User: The target is a WYL domain-containing protein from Bacillaceae: MVGLLNKSLYEKEKIMIYYIDSDGKVSQRIIRVVGIDEEKVLAYCYYRKQVRSFKLENILSCGQIKRSVGA
The starting minibinder, 77 residues long, is: SLIANAARFIAVATLIFSAGMKSRLSIRATRRAIKRFLRRIDRRLKTASGSERRELRRLRRMLIRLDRRWERAQRAQ

Predicted starting complex, target first:
């Protein structure tokens, strides 16, 4: 997980995360990491088109976004 | 709703586990979320009846089983 977050930060690449909010709602987010510290990730959220803070403890998983699969 | 959120969470956490996308942080986040859902379900069960009670009990059982699976992954760290 942290490796992919750092990769997004340094290579300015999109990644996917599963995030759980305070209400317990799980969502999939496409982000580009702008900063990382011990407690949170500051990232541009493509759907919201703004920079947001994501608590590390609420990131359930992250993954690479694959190139188009042809359709 | 609590039922919808719990069901979606279980589906996502199961998918993460099956895909091998577990990390130390992911395990901690997931287990913390399971415990939070269990507390909320137990609270709601005090007043639930009928089909809501049956669904809440089903989700509780699934969450307990899920937590044991993730606990084993945590111990393997």
């Amino acid at each position: 997980m942290v490796g992919l977050l750092n990769k997004s930060l340094y290579e300015k690449e999109k990644i996917m995360i599963y995030y759980i909010d305070s209400d317990g709602k799980v969502s999939q987010r496409i982000i580009r990491v702008v900063g990382i510290d011990e407690e949170k990730v500051l990232a541009y959220c493509y759907y919201r088109k703004q920079v947001r803070s994501f608590k590390l403890e609420n990131i359930l998983s992250c993954g690479q976004i694959k190139r188009s699969v042809g359709a | 709703s609590l039922i919808a959120n719990a069901a979606r969470f279980i589906a996502v956490a199961t998918l993460i586990f099956s895909a091998g996308m577990k990390s130390r942080l992911s395990i901690r986040a997931t287990r913390r979320a399971i415990k939070r859902f269990l507390r909320r379900i137990d609270r709601r069960l005090k007043t639930a009846s009928g089909s809501e009670r049956r669904e809440l009990r089903r989700l509780r059982r699934m969450l307990i089983r899920l937590d044991r699976r993730w606990e084993r992954a945590q111990r393997a760290q």
Where do they meet?

Reply: The binder's first two helices lie against the target's strands. Binder Phe9, Val12, Ile16 and Phe37 cover a hydrophobic patch formed by target Tyr18, Ile20, Val26 and Leu60. Around it, polar side chains hydrogen-bond to the target's backbone, and binder Arg32 pairs with target Glu57. All structures and binding effects here are computed, not measured.

User: The first round changes the binder's Arg8 to Val, Val12 to Leu and Arg36 to Tyr. Arg8 hydrogen-bonds to target Val26's backbone, Val12 rests on target Tyr18 and Val26, and Arg36 grazes the target around Ser22. What happens?

Reply: The design is predicted to bind far worse and is dropped. It has no reliable pose from which to read contacts. Leucine may crowd the patch, but any of the mutations could contribute.

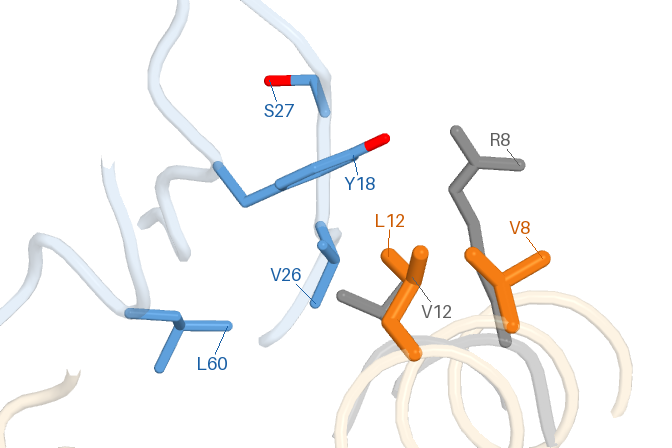
Val12 to Leu and Arg8 to Val near target Tyr18, Val26 and Leu60, with old side chains gray, new ones orange and target residues blue. The close-ups each come from a single predicted structure, whose polar contacts are dashed; the text goes by what most predictions agree on, which may be fewer bonds.

User: What about Arg8 to Thr with Ser23 to Asp? Arg8 has that backbone bond, while Ser23, in a binder loop, brushes target Met1.

Reply: Predicted affinity is higher, making this the best design so far. Thr8 only skims target Val26, but binder Asp23 lies against target Met1 and hydrogen-bonds to its backbone. A carboxylate accepts hydrogen bonds well and may anchor the loop, though neither mutation is tested alone.

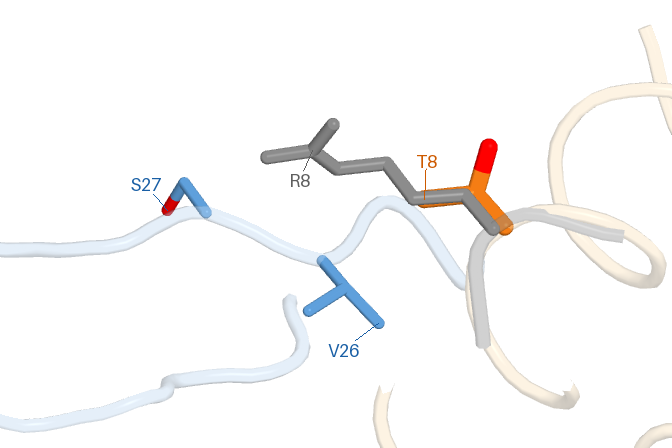
Arg8 to Thr beside target Val26 and Ser27.

User: Next come Ser26 to Asn and Arg32 to Gln, in helix 2. Ser26 bonds to target Leu60's backbone; Arg32 makes a salt bridge with target Glu57 and a hydrogen bond to Asn58.

Reply: The pair is expected to hurt and is not kept. Asn26 bonds to the target's backbone at Leu56, Ile59 and Leu60, but Gln32 makes no lasting contact and binder Asp23 lets go of target Met1. Those losses may outweigh the new bonds.

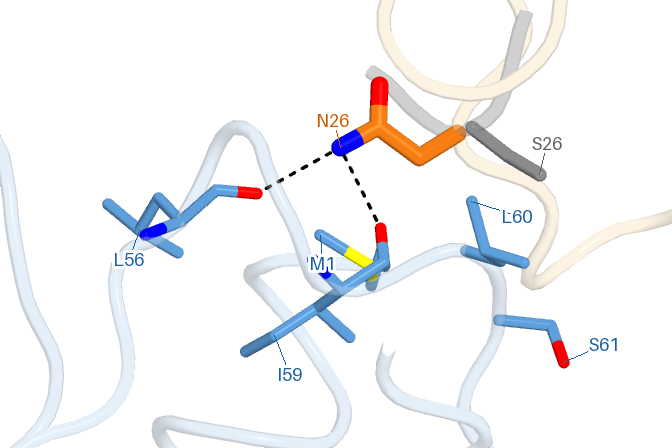
Ser26 to Asn among target Met1, Leu56, Ile59 and Leu60.

User: And Ala29 to Ile? This helix 2 alanine lightly touches target Glu57, Ile59 and Leu60.

Reply: Predicted affinity is about the same, so alanine stays. Isoleucine presses against those residues and target Asn58, but covering this partly polar surface apparently brings little net benefit.

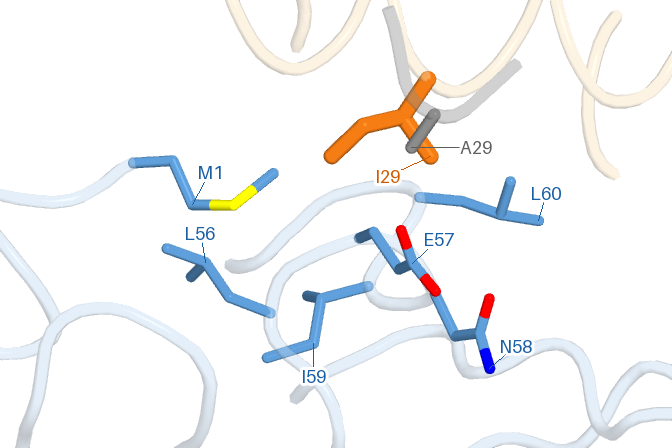
Ala29 to Ile facing target Glu57, Asn58, Ile59 and Leu60.

User: How about its neighbor, Thr30 to Ile? The threonine just reaches target Leu60.

Reply: This is predicted to bind better and becomes the best design so far. Ile30 packs against target Leu60. Isoleucine keeps threonine's branched shape while replacing the hydroxyl with hydrocarbon, which probably suits a leucine partner.

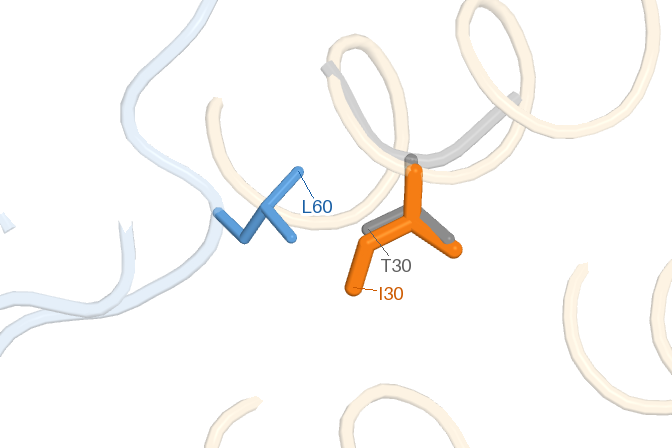
Thr30 to Ile next to target Leu60.

User: Near the start of helix 1, Asn5 hydrogen-bonds to target Asp23's backbone and leans on target Gly24 and Lys25. What does Asn5 to Pro do?

Reply: It is expected to make little difference and is set aside. Pro5 only grazes target Gly24, and binder Arg40 loses its bond to target Ser22, so these edge contacts seem dispensable. Helices often tolerate proline near their start.

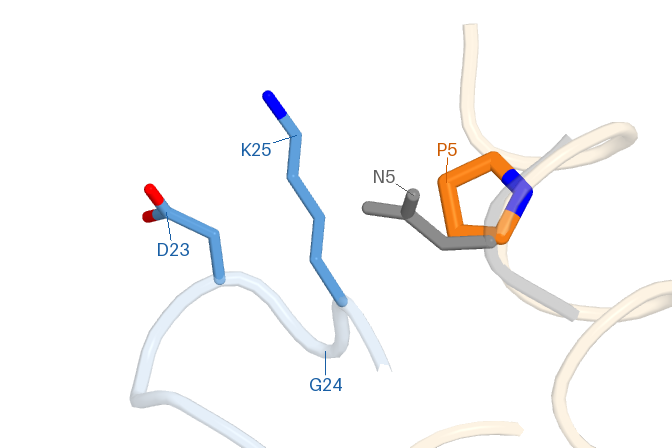
Asn5 to Pro near target Asp23, Gly24 and Lys25.

User: Now Leu15 to Ala and Phe37 to Pro. Leu15 brushes target Tyr18, and Phe37 sits on target Ile20 and Gly24.

Reply: Predicted affinity is lower, so both are discarded. Neither replacement keeps a steady contact. Losing the aromatic ring uncovers part of the patch, and a mid-helix proline may distort helix 2, although Ala15 could share the blame.

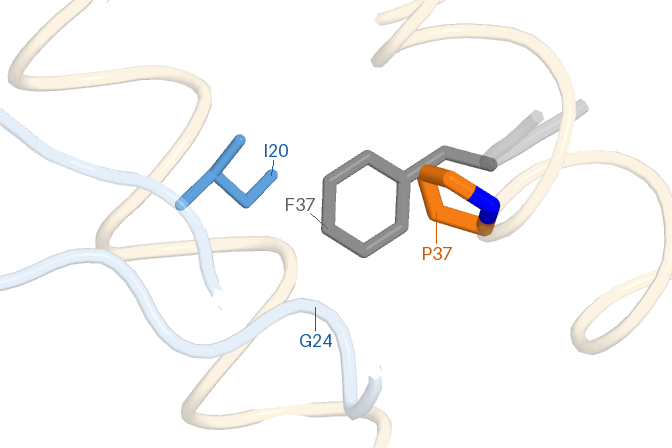
Phe37 to Pro opposite target Ile20 and Gly24.

User: This round combines Asn5 to Ala, Ile30 to Ser and Arg32 to Leu. The old residues contact the target's Asp23 to Lys25 stretch, Leu60 and Glu57, respectively.

Reply: Together they are expected to hurt badly, and none is retained. Each replacement barely reaches the target, and the salt bridge disappears. Since going from threonine to isoleucine at position 30 is predicted to help, a small polar serine there is a plausible culprit.

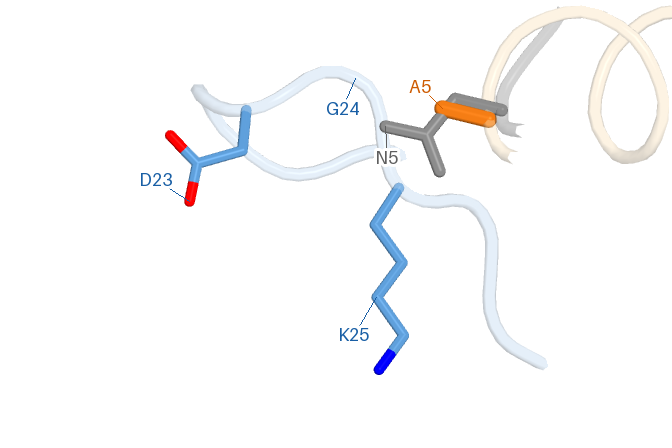
Asn5 to Ala by target Asp23, Gly24 and Lys25.

User: What of Gly50 to Ser, in a binder loop with no steady target contact?

Reply: Predicted binding is essentially unchanged, and glycine stays. Serine is also clear of the target, which likely explains why.

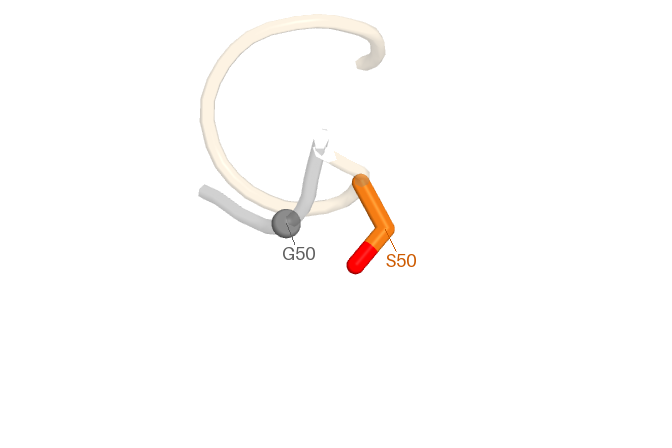
Gly50 to Ser, with no target residue close enough to draw.

User: And Ala6 to Val? This helix 1 alanine has no lasting target contact either.

Reply: The design is predicted to bind about as well, so alanine remains. Val6 makes no steady contact. Binder Phe9 slips off target Ile20, with no evident cost.

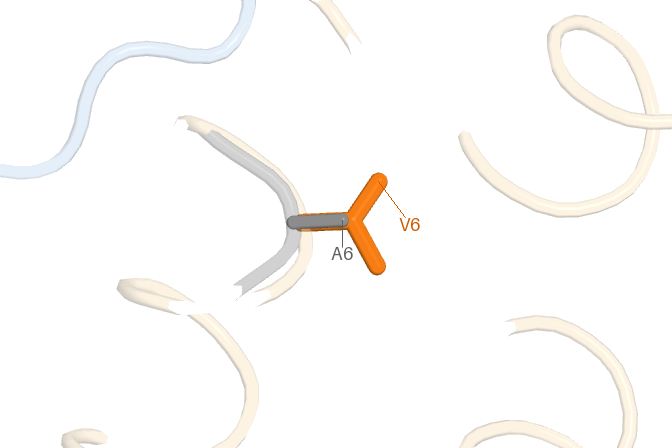
Ala6 to Val, with no target residue nearby.

User: Suppose Asn5 to Pro comes with Lys35 to Arg. Asn5 has its contacts around target Gly24, while Lys35, in helix 2, has no steady partner.

Reply: The pair is expected neither to help nor to hurt, and is left behind. Pro5 skims target Gly24, and Arg35 keeps the charge without finding a partner. Binder Phe37 loses target Ile20 and binder Arg40 loses target Ser22, changes that seem tolerable here.

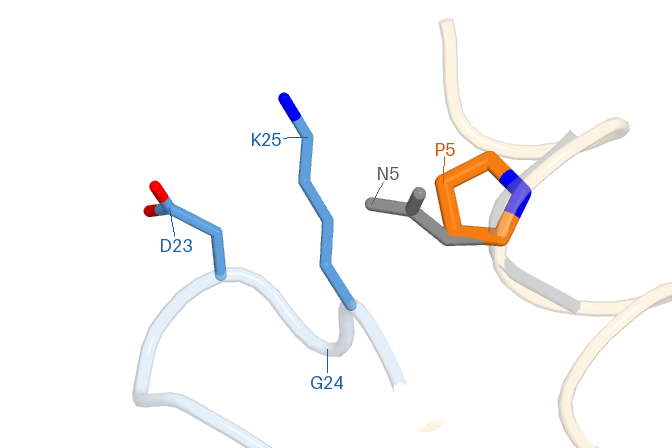
Asn5 to Pro alongside target Asp23, Gly24 and Lys25.

User: What about Asn5 to Pro with Ala29 to Ile? Asn5 bonds to target Asp23, and Ala29 now rests on target Leu60.

Reply: This combination is predicted to bind worse and is dropped. Ile29 again covers target Glu57 through Leu60, while Pro5 grazes Gly24 and the previous round's losses recur. The contacts don't explain the decline. However, Ile29's earlier neutral result comes with Thr30 beside it, so adjacent isoleucines may fit less well.

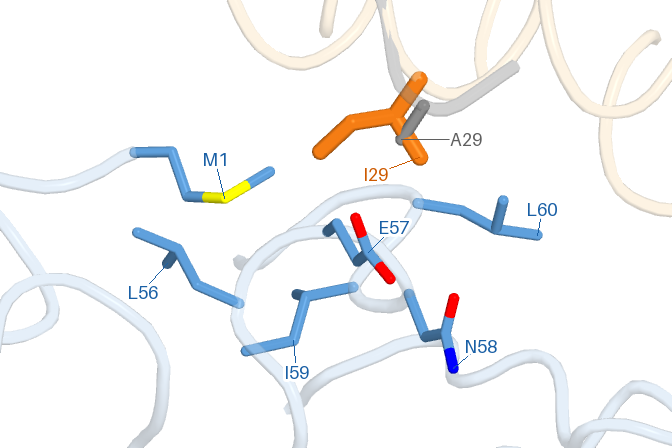
Ala29 to Ile against target Glu57, Asn58, Ile59 and Leu60.

User: Next are Asp23 to Tyr and Arg40 to His. Binder Asp23 bonds to target Met1's backbone, and Arg40, in helix 2, to the backbone of target Ser22 and Asp23.

Reply: Predicted affinity is far lower, and neither is kept. Tyr23 lies on target Met16 instead, and the shorter His40 has no stable contact. Binder Phe9 also leaves target Ile20, and binder Ile16 leaves target Leu60. Removing both polar anchors probably shifts the binder on the patch.

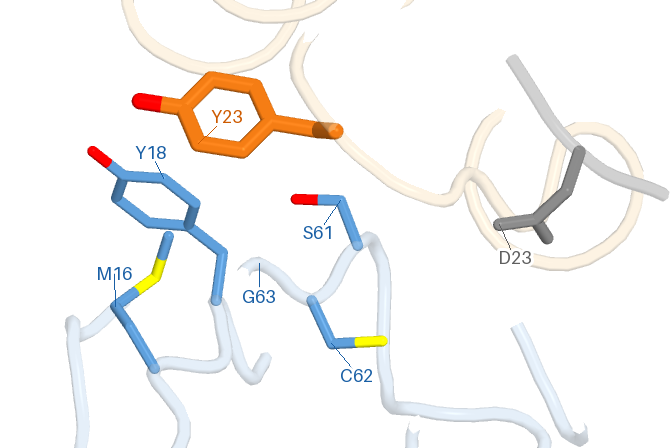
Asp23 to Tyr near target Met16, Tyr18 and Ser61, with the old binder laid onto the new pose.

User: How do Ala29 to Val and Phe37 to Gln fare? Ala29 touches target Leu60, and Phe37 covers target Ile20 and Gly24.

Reply: They are expected to hurt, so the best design so far stands. Val29 meets target Glu57, Asn58 and Leu60, while Gln37 hydrogen-bonds to target Gly24's backbone. That bond may be a poor trade for aromatic packing, though valine could also contribute.

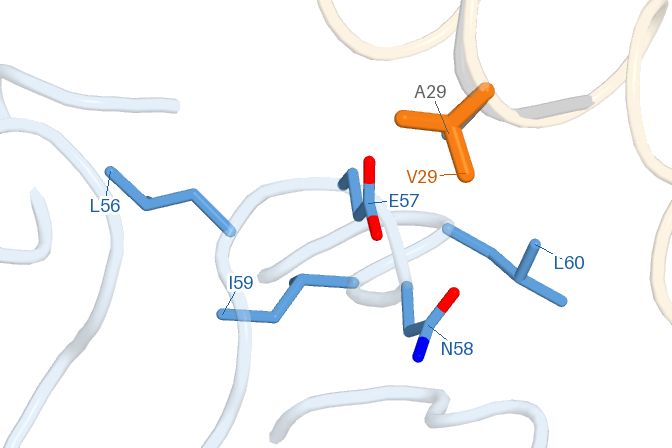
Ala29 to Val near target Glu57, Asn58 and Leu60.

User: Consider Asn5 to Asp, Ile16 to Leu and Asp23 to Leu. Asn5 bonds to target Asp23, Ile16 nestles against target Tyr18, Leu60 and Ser61, and binder Asp23 holds target Met1.

Reply: The result is predicted to bind much worse and is discarded. Asp5 gains a salt bridge with target Lys25, and Leu16 keeps the same partners, but Leu23 has no steady contact. The missing loop anchor is a likely cause, though leucine's different shape at position 16 may also matter.

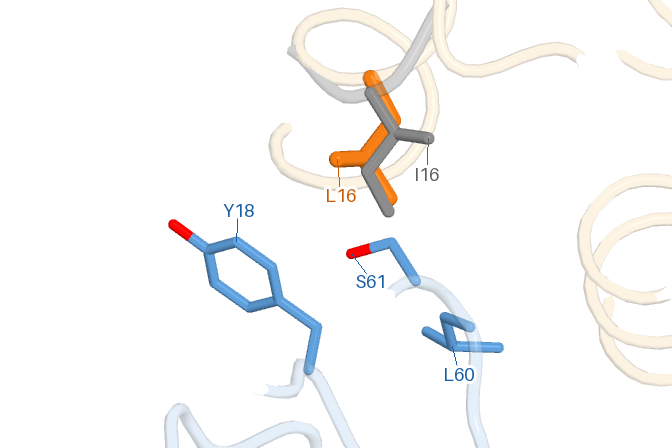
Ile16 to Leu among target Tyr18, Leu60 and Ser61.

User: What about Asn5 to Pro, Phe17 to Leu and Gly50 to Ser? Only Asn5 steadily touches the target, around Gly24.

Reply: Predicted affinity holds about level, and the mutations are not adopted. Pro5 brushes target Gly24, while Leu17 and Ser50 stay off the interface, probably why they matter little.

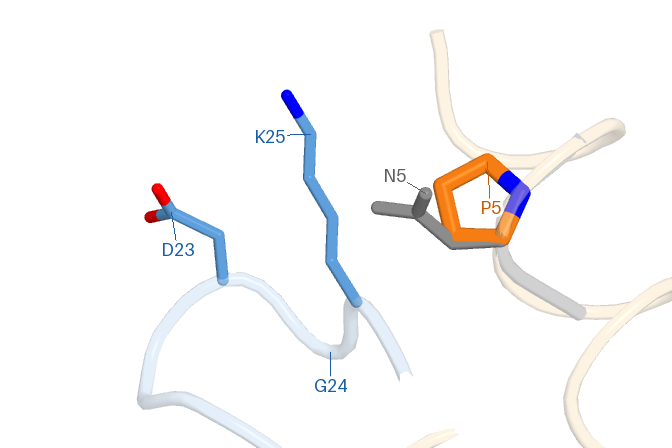
Asn5 to Pro close to target Asp23, Gly24 and Lys25.

User: And Asn5 to Pro, Lys22 to Tyr and Arg32 to Leu? Asn5 bonds to target Asp23, Lys22 sits in a binder loop without steady contact, and Arg32 pairs with target Glu57.

Reply: This design is predicted to bind better and becomes the best design so far. Pro5 skims target Gly24, Tyr22 has no lasting contact, and Leu32 packs against target Glu57. Binder Arg36 takes over the salt bridge and hydrogen-bonds to target Asn58, while binder Met21 forms a backbone hydrogen bond with target Ser61. This handover may explain why losing Arg32 is tolerated here, but no single mutation can be credited.

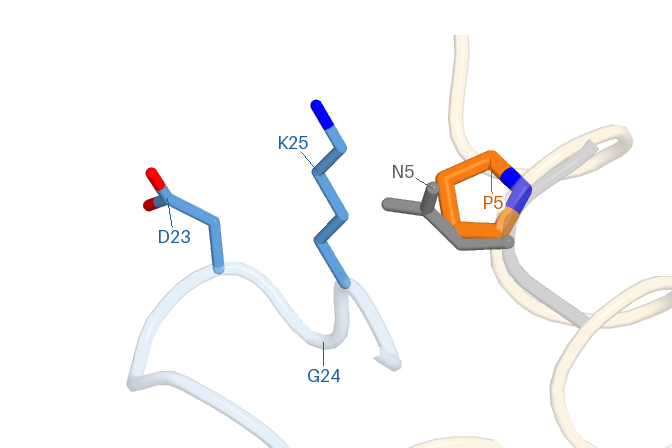
Asn5 to Pro next to target Asp23, Gly24 and Lys25.

User: Which design is best overall?

Reply: That last one, which is predicted to bind far better than the start, with a confidently modelled interface. It carries Pro5, Thr8, Tyr22, Asp23, Ile30 and Leu32.
Its sequence is: SLIAPAATFIAVATLIFSAGMYDRLSIRAIRLAIKRFLRRIDRRLKTASGSERRELRRLRRMLIRLDRRWERAQRAQ

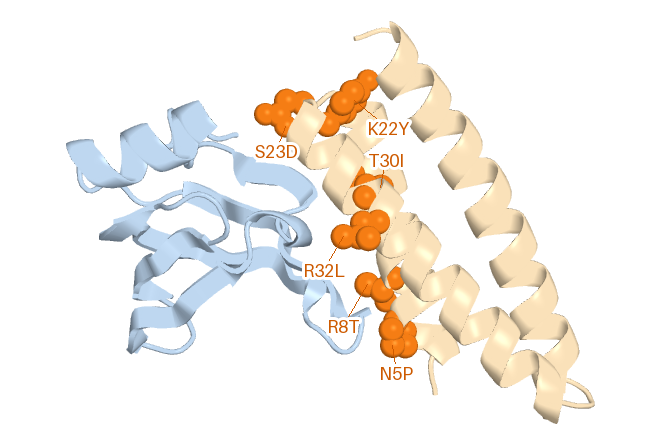
The final complex, with the target pale blue, the binder pale orange and side chains that differ from the start as orange spheres.

User: So what does this target want from a binder?

Reply: The predictions favor hydrophobic cover over target Tyr18, Ile20, Val26 and Leu60, supplied by binder Phe9, Val12, Ile16, Ile30 and Phe37. The clearest single gain is a branched nonpolar side chain at position 30.

Around that patch, they favor polar side chains that reach the target's backbone: binder Asp23 to target Met1, binder Ser26 to target Leu60, and binder Arg40 to target Asp23. An arginine paired with target Glu57 also appears useful, from either position 32 or 36.

They lean against replacing binder Asp23 or Phe37, putting a small polar residue at 30, or enlarging Ala29 beside Ile30, though these warnings rest on combined mutations. Proline at position 5 is tolerated, and the changes at 6, 17, 35 and 50 offer no predicted gain.